Researcher: The target is a DUF2262 domain-containing protein from Planctomycetaceae, possibly just one domain of it. The site spans strands, a neighbouring helix and several loops.

The target sequence is: MIDQDPTANLPLDEAFEKNGLQLRYPGFWQLEYTEEGETSSVTILTETTAFWMVSIVPGTATADEVLDAALESYQEEYDEFDVYERKMDKSNSWMTQELEVVCHDLITNVALNAIELEECSLFVLYQGEDADLDEKRSTFDVITGSLRVIPEEIGG

The starting minibinder, 91 residues long, is: MEEKSRREEIKEEIREALEDVEEVSESTGKKFKKYVEKSSEGSLLSLFRALGIFLQVILPVKIGGNEELEELVEKVKRLVELLKELLREER

Modelled complex:
């Protein structure tokens, strides 16, 4: 945290490539890849409560449908939450929605992000306690911006 | 006292629930086991990560209806409910 310049991008000095999914991330964070049936996901764990995750959502789900499903999951699992306005970034087509959830006096900030691609959608999650997520958010945005899906490698 | 006994009972159920998850998905089970074991030492960081990772399992089923993942979702959902209960007892 203190070792990082908040006004400069963190070096994304590591690359991950698997099954058509590509991204870059800071090498001192831990990356975990999970594949269950038709779902693939990558989790990047920081040294704080904050983490970043992407899931490949196969099929024709829209970004709205992806965010609706994610939001519904939070509402089913948590009794106290504040949901903020869903927005679409005009420059890159990511749809975003933020929420706050409370679990046993712990307040967790959540950023839901989804984008519709040709043969799949991507769901990206940022989660962490208020200060931790604020600290990591700019780097998480850069990681999200590095995401690429190579459809020809998935199947033609 | 009864609350301590209840806490130990919940921890035992969590151990069993973790084994049920791992039987269905070794990779998912190992992930949760790592984070839950650390949280039983009082590390809420690991518990937050476990709860957040739960969405990686549920979201594809809610959107795509993957039948093979439905059993995994059931086992993970039980684990999450036990984790929420444990958080309540530790606060």
């Amino acid at each position: 945290m203190i070792d990082q310049d908040p006004t400069a991008n963190l070096p994304l000095d590591e690359a991950f490539e698997k099954n058509g999914l590509q991204l870059r991330y800071p090498g001192f964070w831990q990356l975990e890849y999970t594949e269950e049936g038709e779902t693939s996901s990558v989790t990047i764990l920081t040294e704080t409560t904050a983490f970043w995750m992407v899931s490949i959502v196969p099929g024709t789900a829209t970004a709205d449908e992806v965010l609706d499903a994610a939001l519904e999951s939070y509402q089913e699992e948590y009794d106290e939450f504040d949901v903020y306005e869903r927005k679409m970034d005009k420059s890159n087509s990511w749809m975003t929605q933020e929420l706050e959830v409370v679990c046993h006096d712990l307040i967790t900030n959540v950023a839901l992000n989804a984008i519709e691609l040709e043969e799949c959608s991507l769901f990206v999650l940022y989660q962490g306690e208020d200060a931790d997520l604020d600290e990591k958010r700019s780097t998480f945005d850069v990681i999200t911006g590095s995401l690429r899906v190579i459809p020809e490698e998935i199947g033609g | 006292m009864e609350e301590k006994s209840r806490r130990e009972e919940i921890k035992e159920e969590i151990r069993e629930a973790l084994e049920d998850v791992e039987e269905v998905s070794e990779s998912t089970g190992k992930k949760f086991k790592k984070y839950v074991e650390k949280s039983s030492e009082g590390s809420l960081l690991s518990l937050f990560r476990a709860l957040g990772i739960f969405l990686q399992v549920i979201l594809p089923v809610k959107i795509g209806g993957n039948e093979e993942l439905e059993e995994l979702v059931e086992k993970v959902k039980r684990l999450v409910e036990l984790l929420k209960e444990l958080l309540r007892e530790e606060r």

Modeller: Every structure and outcome here is a computed prediction, not a measurement. Each variant is compared with the parent sequence, the best design so far.

Researcher: What do the binder mutations S25Y and N66K do?

Modeller: Both sit in loops, without assignable contacts because the starting design has no reliable placement. The pair is predicted to be harmless but no help. Placement stays uncertain, and neither is kept.

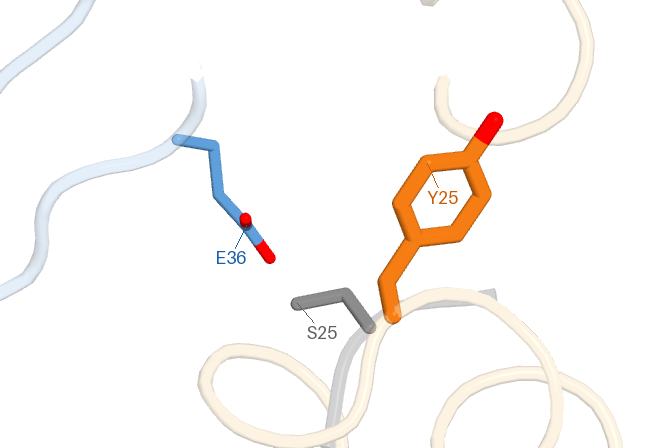
S25Y near target E36, with the old side chain gray, the new one orange and target residues blue. The close-ups each come from a single predicted structure, whose polar contacts are dashed; some don't hold up in repeat predictions, and the text doesn't count them.

Researcher: And Q56A in helix 3, with E81P in helix 4?

Modeller: Again, the old contacts are unknown. Predicted binding is stronger, and both enter the parent sequence. The binder now docks, with A56 against target M53 and P81 making no lasting contact. A small side chain may let helix 3 approach the strands, though neither mutation is tested alone.

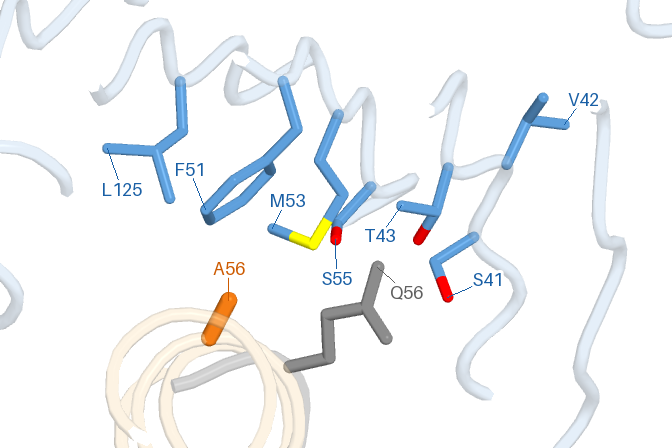
Q56A with target T43, F51 and M53.

Researcher: What about Y35R with G64L?

Modeller: Y35 in helix 2 hydrogen-bonds to target E32, while G64 in helix 3 has no regular partner. Together they are predicted to be harmful and are dropped. Docking becomes uncertain, and either could be responsible.

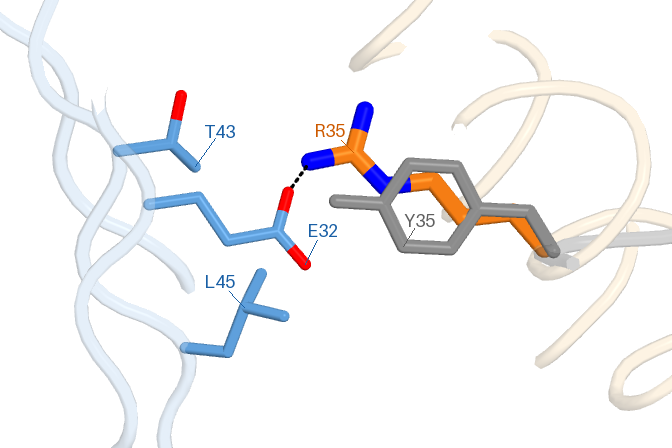
Y35R with target E32, T43 and L45.

Researcher: How do F48L and N66H fare?

Modeller: F48 in helix 3 rests against target T49, L106 and T108, and N66 grazes target E38. Predicted binding weakens, so the parent sequence stands. No clear placement remains, perhaps because leucine covers less surface than the ring, although N66H may contribute.

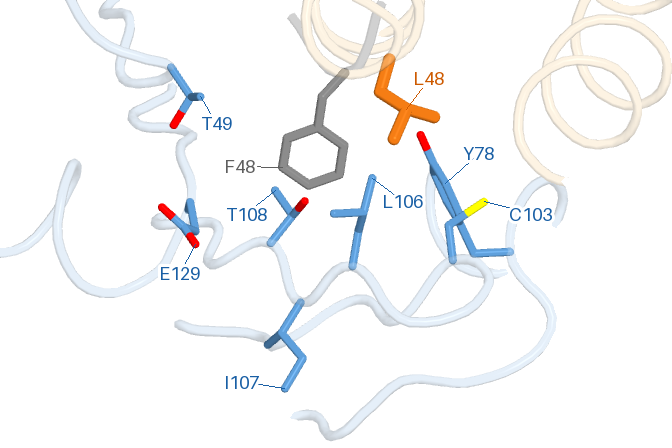
F48L with target T49, L106 and T108.

Researcher: And L59T alone?

Modeller: L59 in helix 3 nestles against target A70, S73 and F123. The mutation is predicted to be harmful and is discarded. Docking loses definition, probably because threonine is too short and polar for this largely hydrophobic patch.

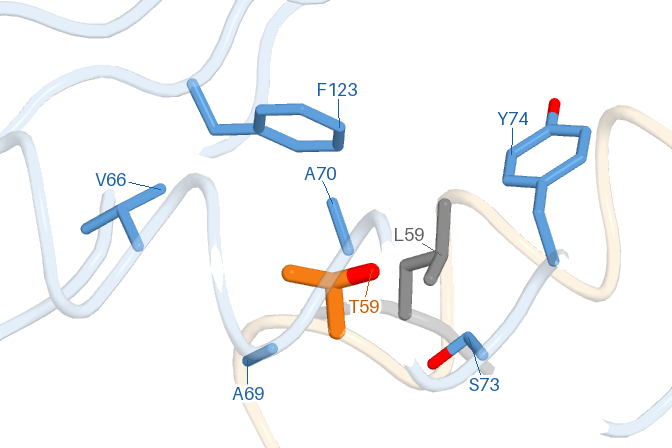
L59T with target A70, S73 and F123.

Researcher: What does L55Y do?

Modeller: L55 in helix 3 lies against target E77 and Y78. Predicted binding is about unchanged, so leucine stays. Tyrosine touches the same pair, suggesting room for a ring, though binder K31 loses its salt bridge to target E32.

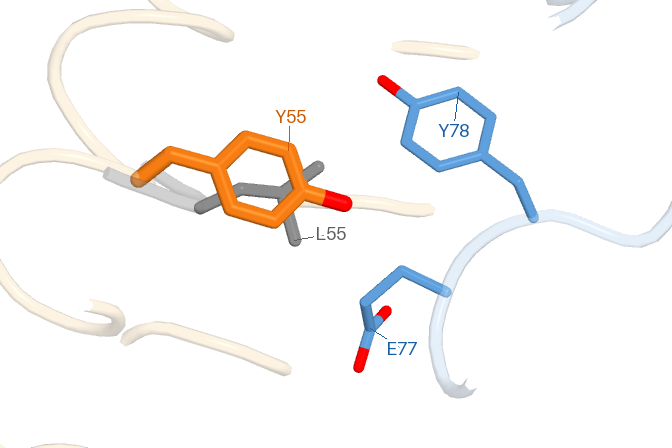
L55Y with target E77 and Y78.

Researcher: What about K31H?

Modeller: K31 in helix 2 makes that bridge to target E32. With histidine, predicted binding is weaker, and lysine stays. The variant cannot be placed reliably. Mostly uncharged, histidine may give up the bridge without offering enough packing in return.

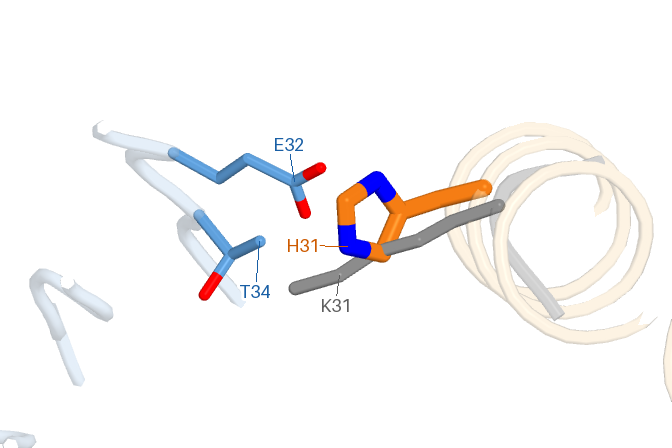
K31H overlaid on the parent's pose, with target E32 and T34.

Researcher: And K77A?

Modeller: K77 in helix 4 forms salt bridges with target E76 and E77. Trimming it is predicted to be harmful, so it remains lysine. The variant's position is uncertain, plausibly because alanine cannot complement those acids.

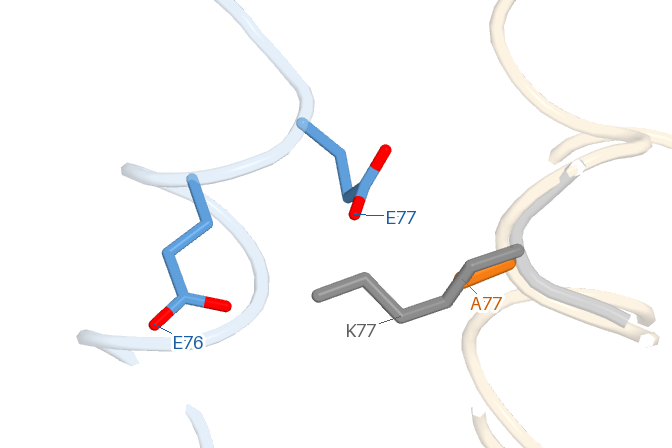
K77A with target E76 and E77.

Researcher: What happens with R49Q, I53V, L55Q and V80H together?

Modeller: In helix 3, R49 and I53 touch target L45, and R49 hydrogen-bonds to the target backbone at T46 and T48. L55 meets target E77 and Y78, and V80 in helix 4 also meets E77. Predicted binding strengthens, and all four carry forward.

Q49 only brushes the target and V53 loses contact. Q55 moves against target F51 and Y74, while H80 hydrogen-bonds to target E77 and Y78. Binder L59, P60 and I63 gain packing, although the K31 bridge and some other contacts go. Helix 3 may sit better, but no single mutation earns the credit.

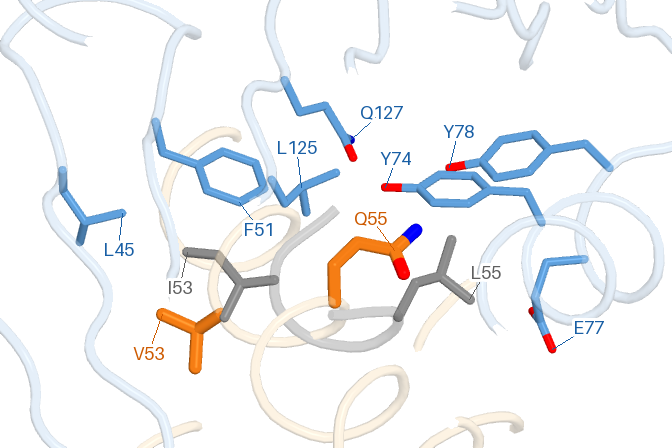
L55Q and I53V with target L45, F51, Y74 and Y78.

Researcher: How about F48N with L72R?

Modeller: F48 touches target T49 and L106, and L72 in helix 4 touches target E36. Predicted binding is far weaker, and both are rejected. No dependable docking remains. Losing the ring is a plausible cause, as with F48L, but neither variant isolates it.

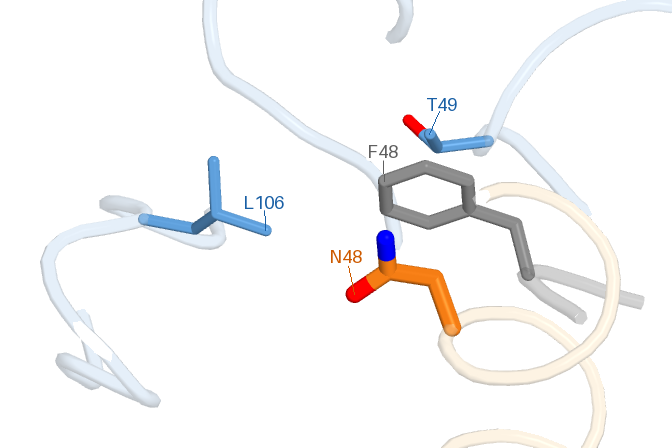
F48N with target T49 and L106.

Researcher: And K31F with L59F?

Modeller: K31 now hydrogen-bonds to target T34 and the Y33 backbone. L59 sits among target M53, A70, Y74 and F123. The pair is predicted to be very harmful and is dropped. The binder shifts, putting F31 on target E32 and F59 on target A69, A70 and F123, while binder Y35, F48 and P60 lose contacts. Phenylalanine may be too bulky at 59.

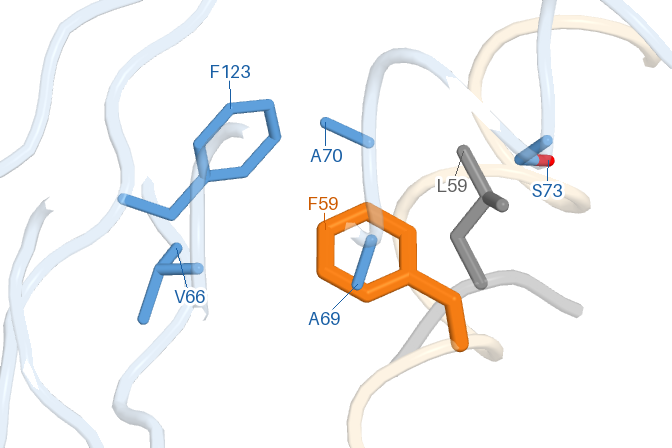
L59F, binders overlaid, with target A69, A70 and F123.

Researcher: What do Q55L and H80K do?

Modeller: Q55 contacts target F51 and Y74, and H80 bonds to target E77 and Y78. This variant has weaker predicted binding and is set aside. L55 retains only target Y74, and K80 merely skims target Y78. The lost hydrogen bonds, reduced packing or both could explain it.

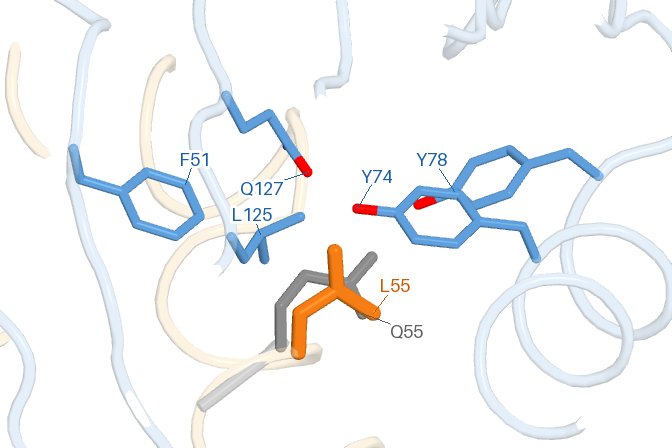
Q55L with target F51, Y74 and Y78.

Researcher: What about Q49L, G52D, P60L and L72F?

Modeller: Q49 lightly touches target L45 and T46, and G52 grazes target F51. P60, also in helix 3, rests on target M53 and S55, and L72 on target E36. Predicted binding is much weaker, so none is kept. Placement becomes unreliable. Added charge or bulk may keep helix 3 off the strands, but the causes are inseparable.

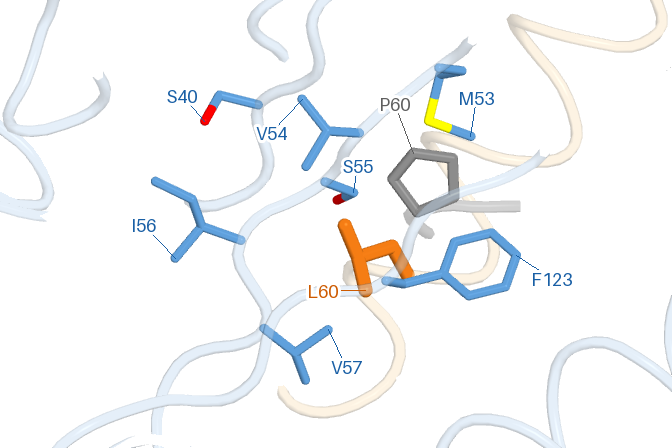
P60L overlaid on the parent's pose, with target M53, S55 and V57.

Researcher: And Y35R with L45D?

Modeller: Y35 hydrogen-bonds to target E32 and touches target L45. The binder's own L45, in helix 3, lies against target E47 and T48. The combination is predicted to be helpful and joins the parent sequence.

R35 forms a salt bridge with target E32, which binder K34 gives up. D45 touches target T49, despite the like charge of target D132 nearby. F48 gains target C103, T108 and E129, which may underlie the benefit. Arginine's earlier setback could reflect G64L or the different parent.

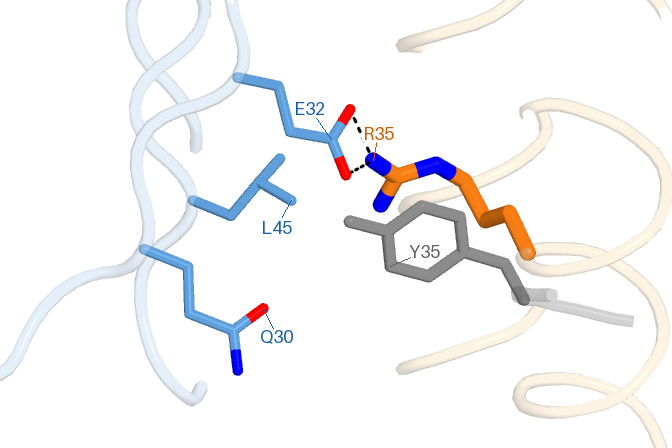
Y35R with target Q30, E32 and L45.

Researcher: What does K31F do by itself?

Modeller: K31 holds just a hydrogen bond to the backbone of target Y33. Predicted binding is stronger, and F31 is kept. Its ring spreads over target E32, T34, T43 and L45. Binder K34 takes back the E32 bridge, and R35 bonds to target Q30. Broad packing seems to outweigh the lost bond, pointing to L59F as the earlier problem, though the parent has changed.

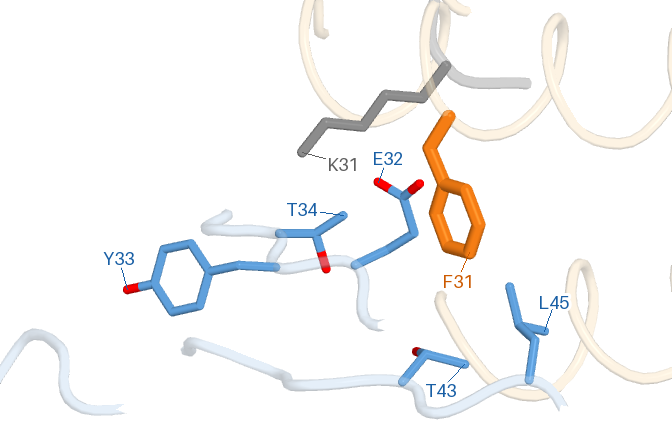
K31F with target E32, T34, T43 and L45.

Researcher: And F32L?

Modeller: F32 in helix 2 has no persistent target contact. The mutation is predicted to be helpful and carries forward. Leucine makes no steady contact either. Binder H80 regains a hydrogen bond to target E77, and K62 loses one to target S73, but the contacts do not clearly explain the gain.

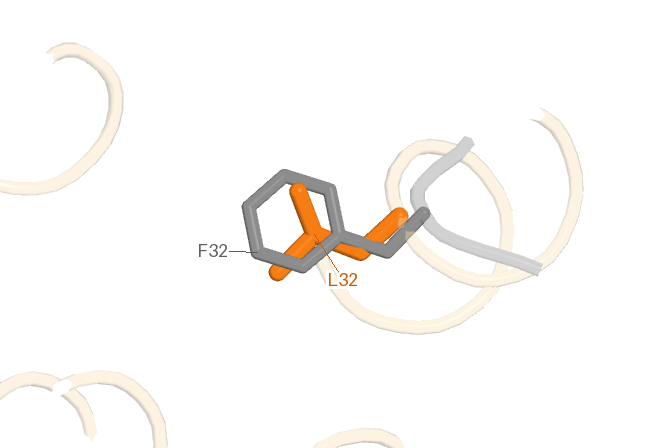
F32L, with no target residue close enough to draw.

Researcher: How do K38R, I63N, K84Q and R91I fare?

Modeller: K38 in helix 2 brushes target Q30, and I63 in helix 3 sits among target V57, V66, A69 and F123. K84 in helix 4 and terminal R91 bond to the target backbone at E77 and H104, respectively. The set is predicted to be very harmful and is discarded.

R38 gains a hydrogen bond to target Q30, but N63 keeps only target V57, and both backbone bonds vanish. Those losses probably outweigh the gain.

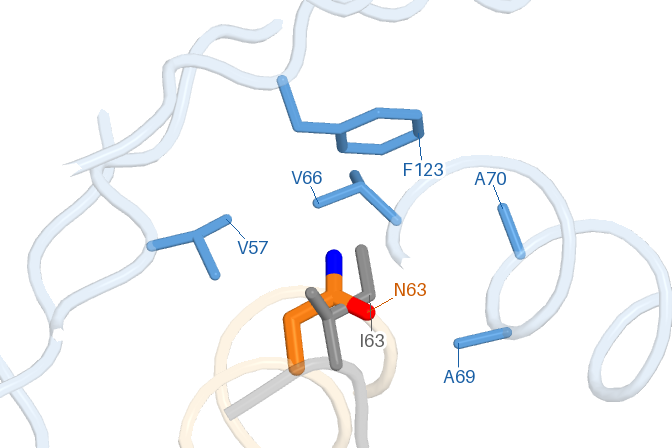
I63N with target V57, V66, A69 and F123.

Researcher: Which design is best overall?

Modeller: The variant that adds F32L, with a confidently modelled interface and far stronger predicted binding than the start. It carries K31F, F32L, Y35R, L45D, R49Q, I53V, L55Q, Q56A, V80H and E81P.

Its sequence is: MEEKSRREEIKEEIREALEDVEEVSESTGKFLKKRVEKSSEGSLDSLFQALGVFQAVILPVKIGGNEELEELVEKVKRLHPLLKELLREER

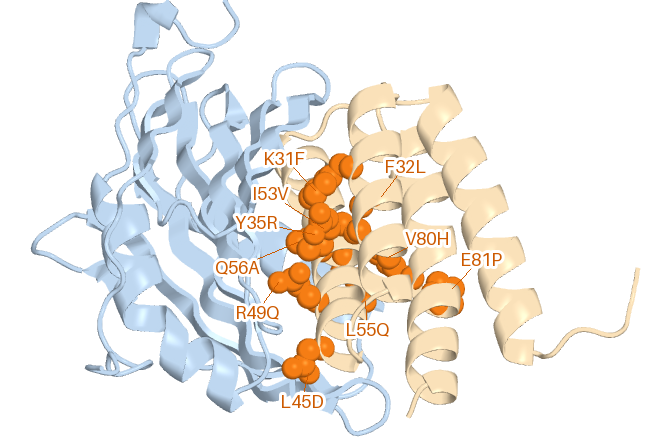
The final complex, with the target pale blue, the binder pale orange and mutated side chains as orange spheres.

Researcher: What does this target want from a binder?

Modeller: The predictions favor a hydrophobic centre on helix 3: aromatic F48 beside target L106, compact A56 and P60 over target M53, and aliphatic L59 and I63 against target F123. Binder F31 adds a ring across the strands. Around these, they favor positive K34 and K77 facing target E32 and E76, with hydrogen bonds from binder R35, Q49, H80, K84 and R91.

They disfavor threonine at binder position 59, histidine at 31 and alanine at 77. Less certainly, since these mutations come in groups, they also disfavor losing the ring at 48, adding bulk at 59 or 60, and making 63 polar.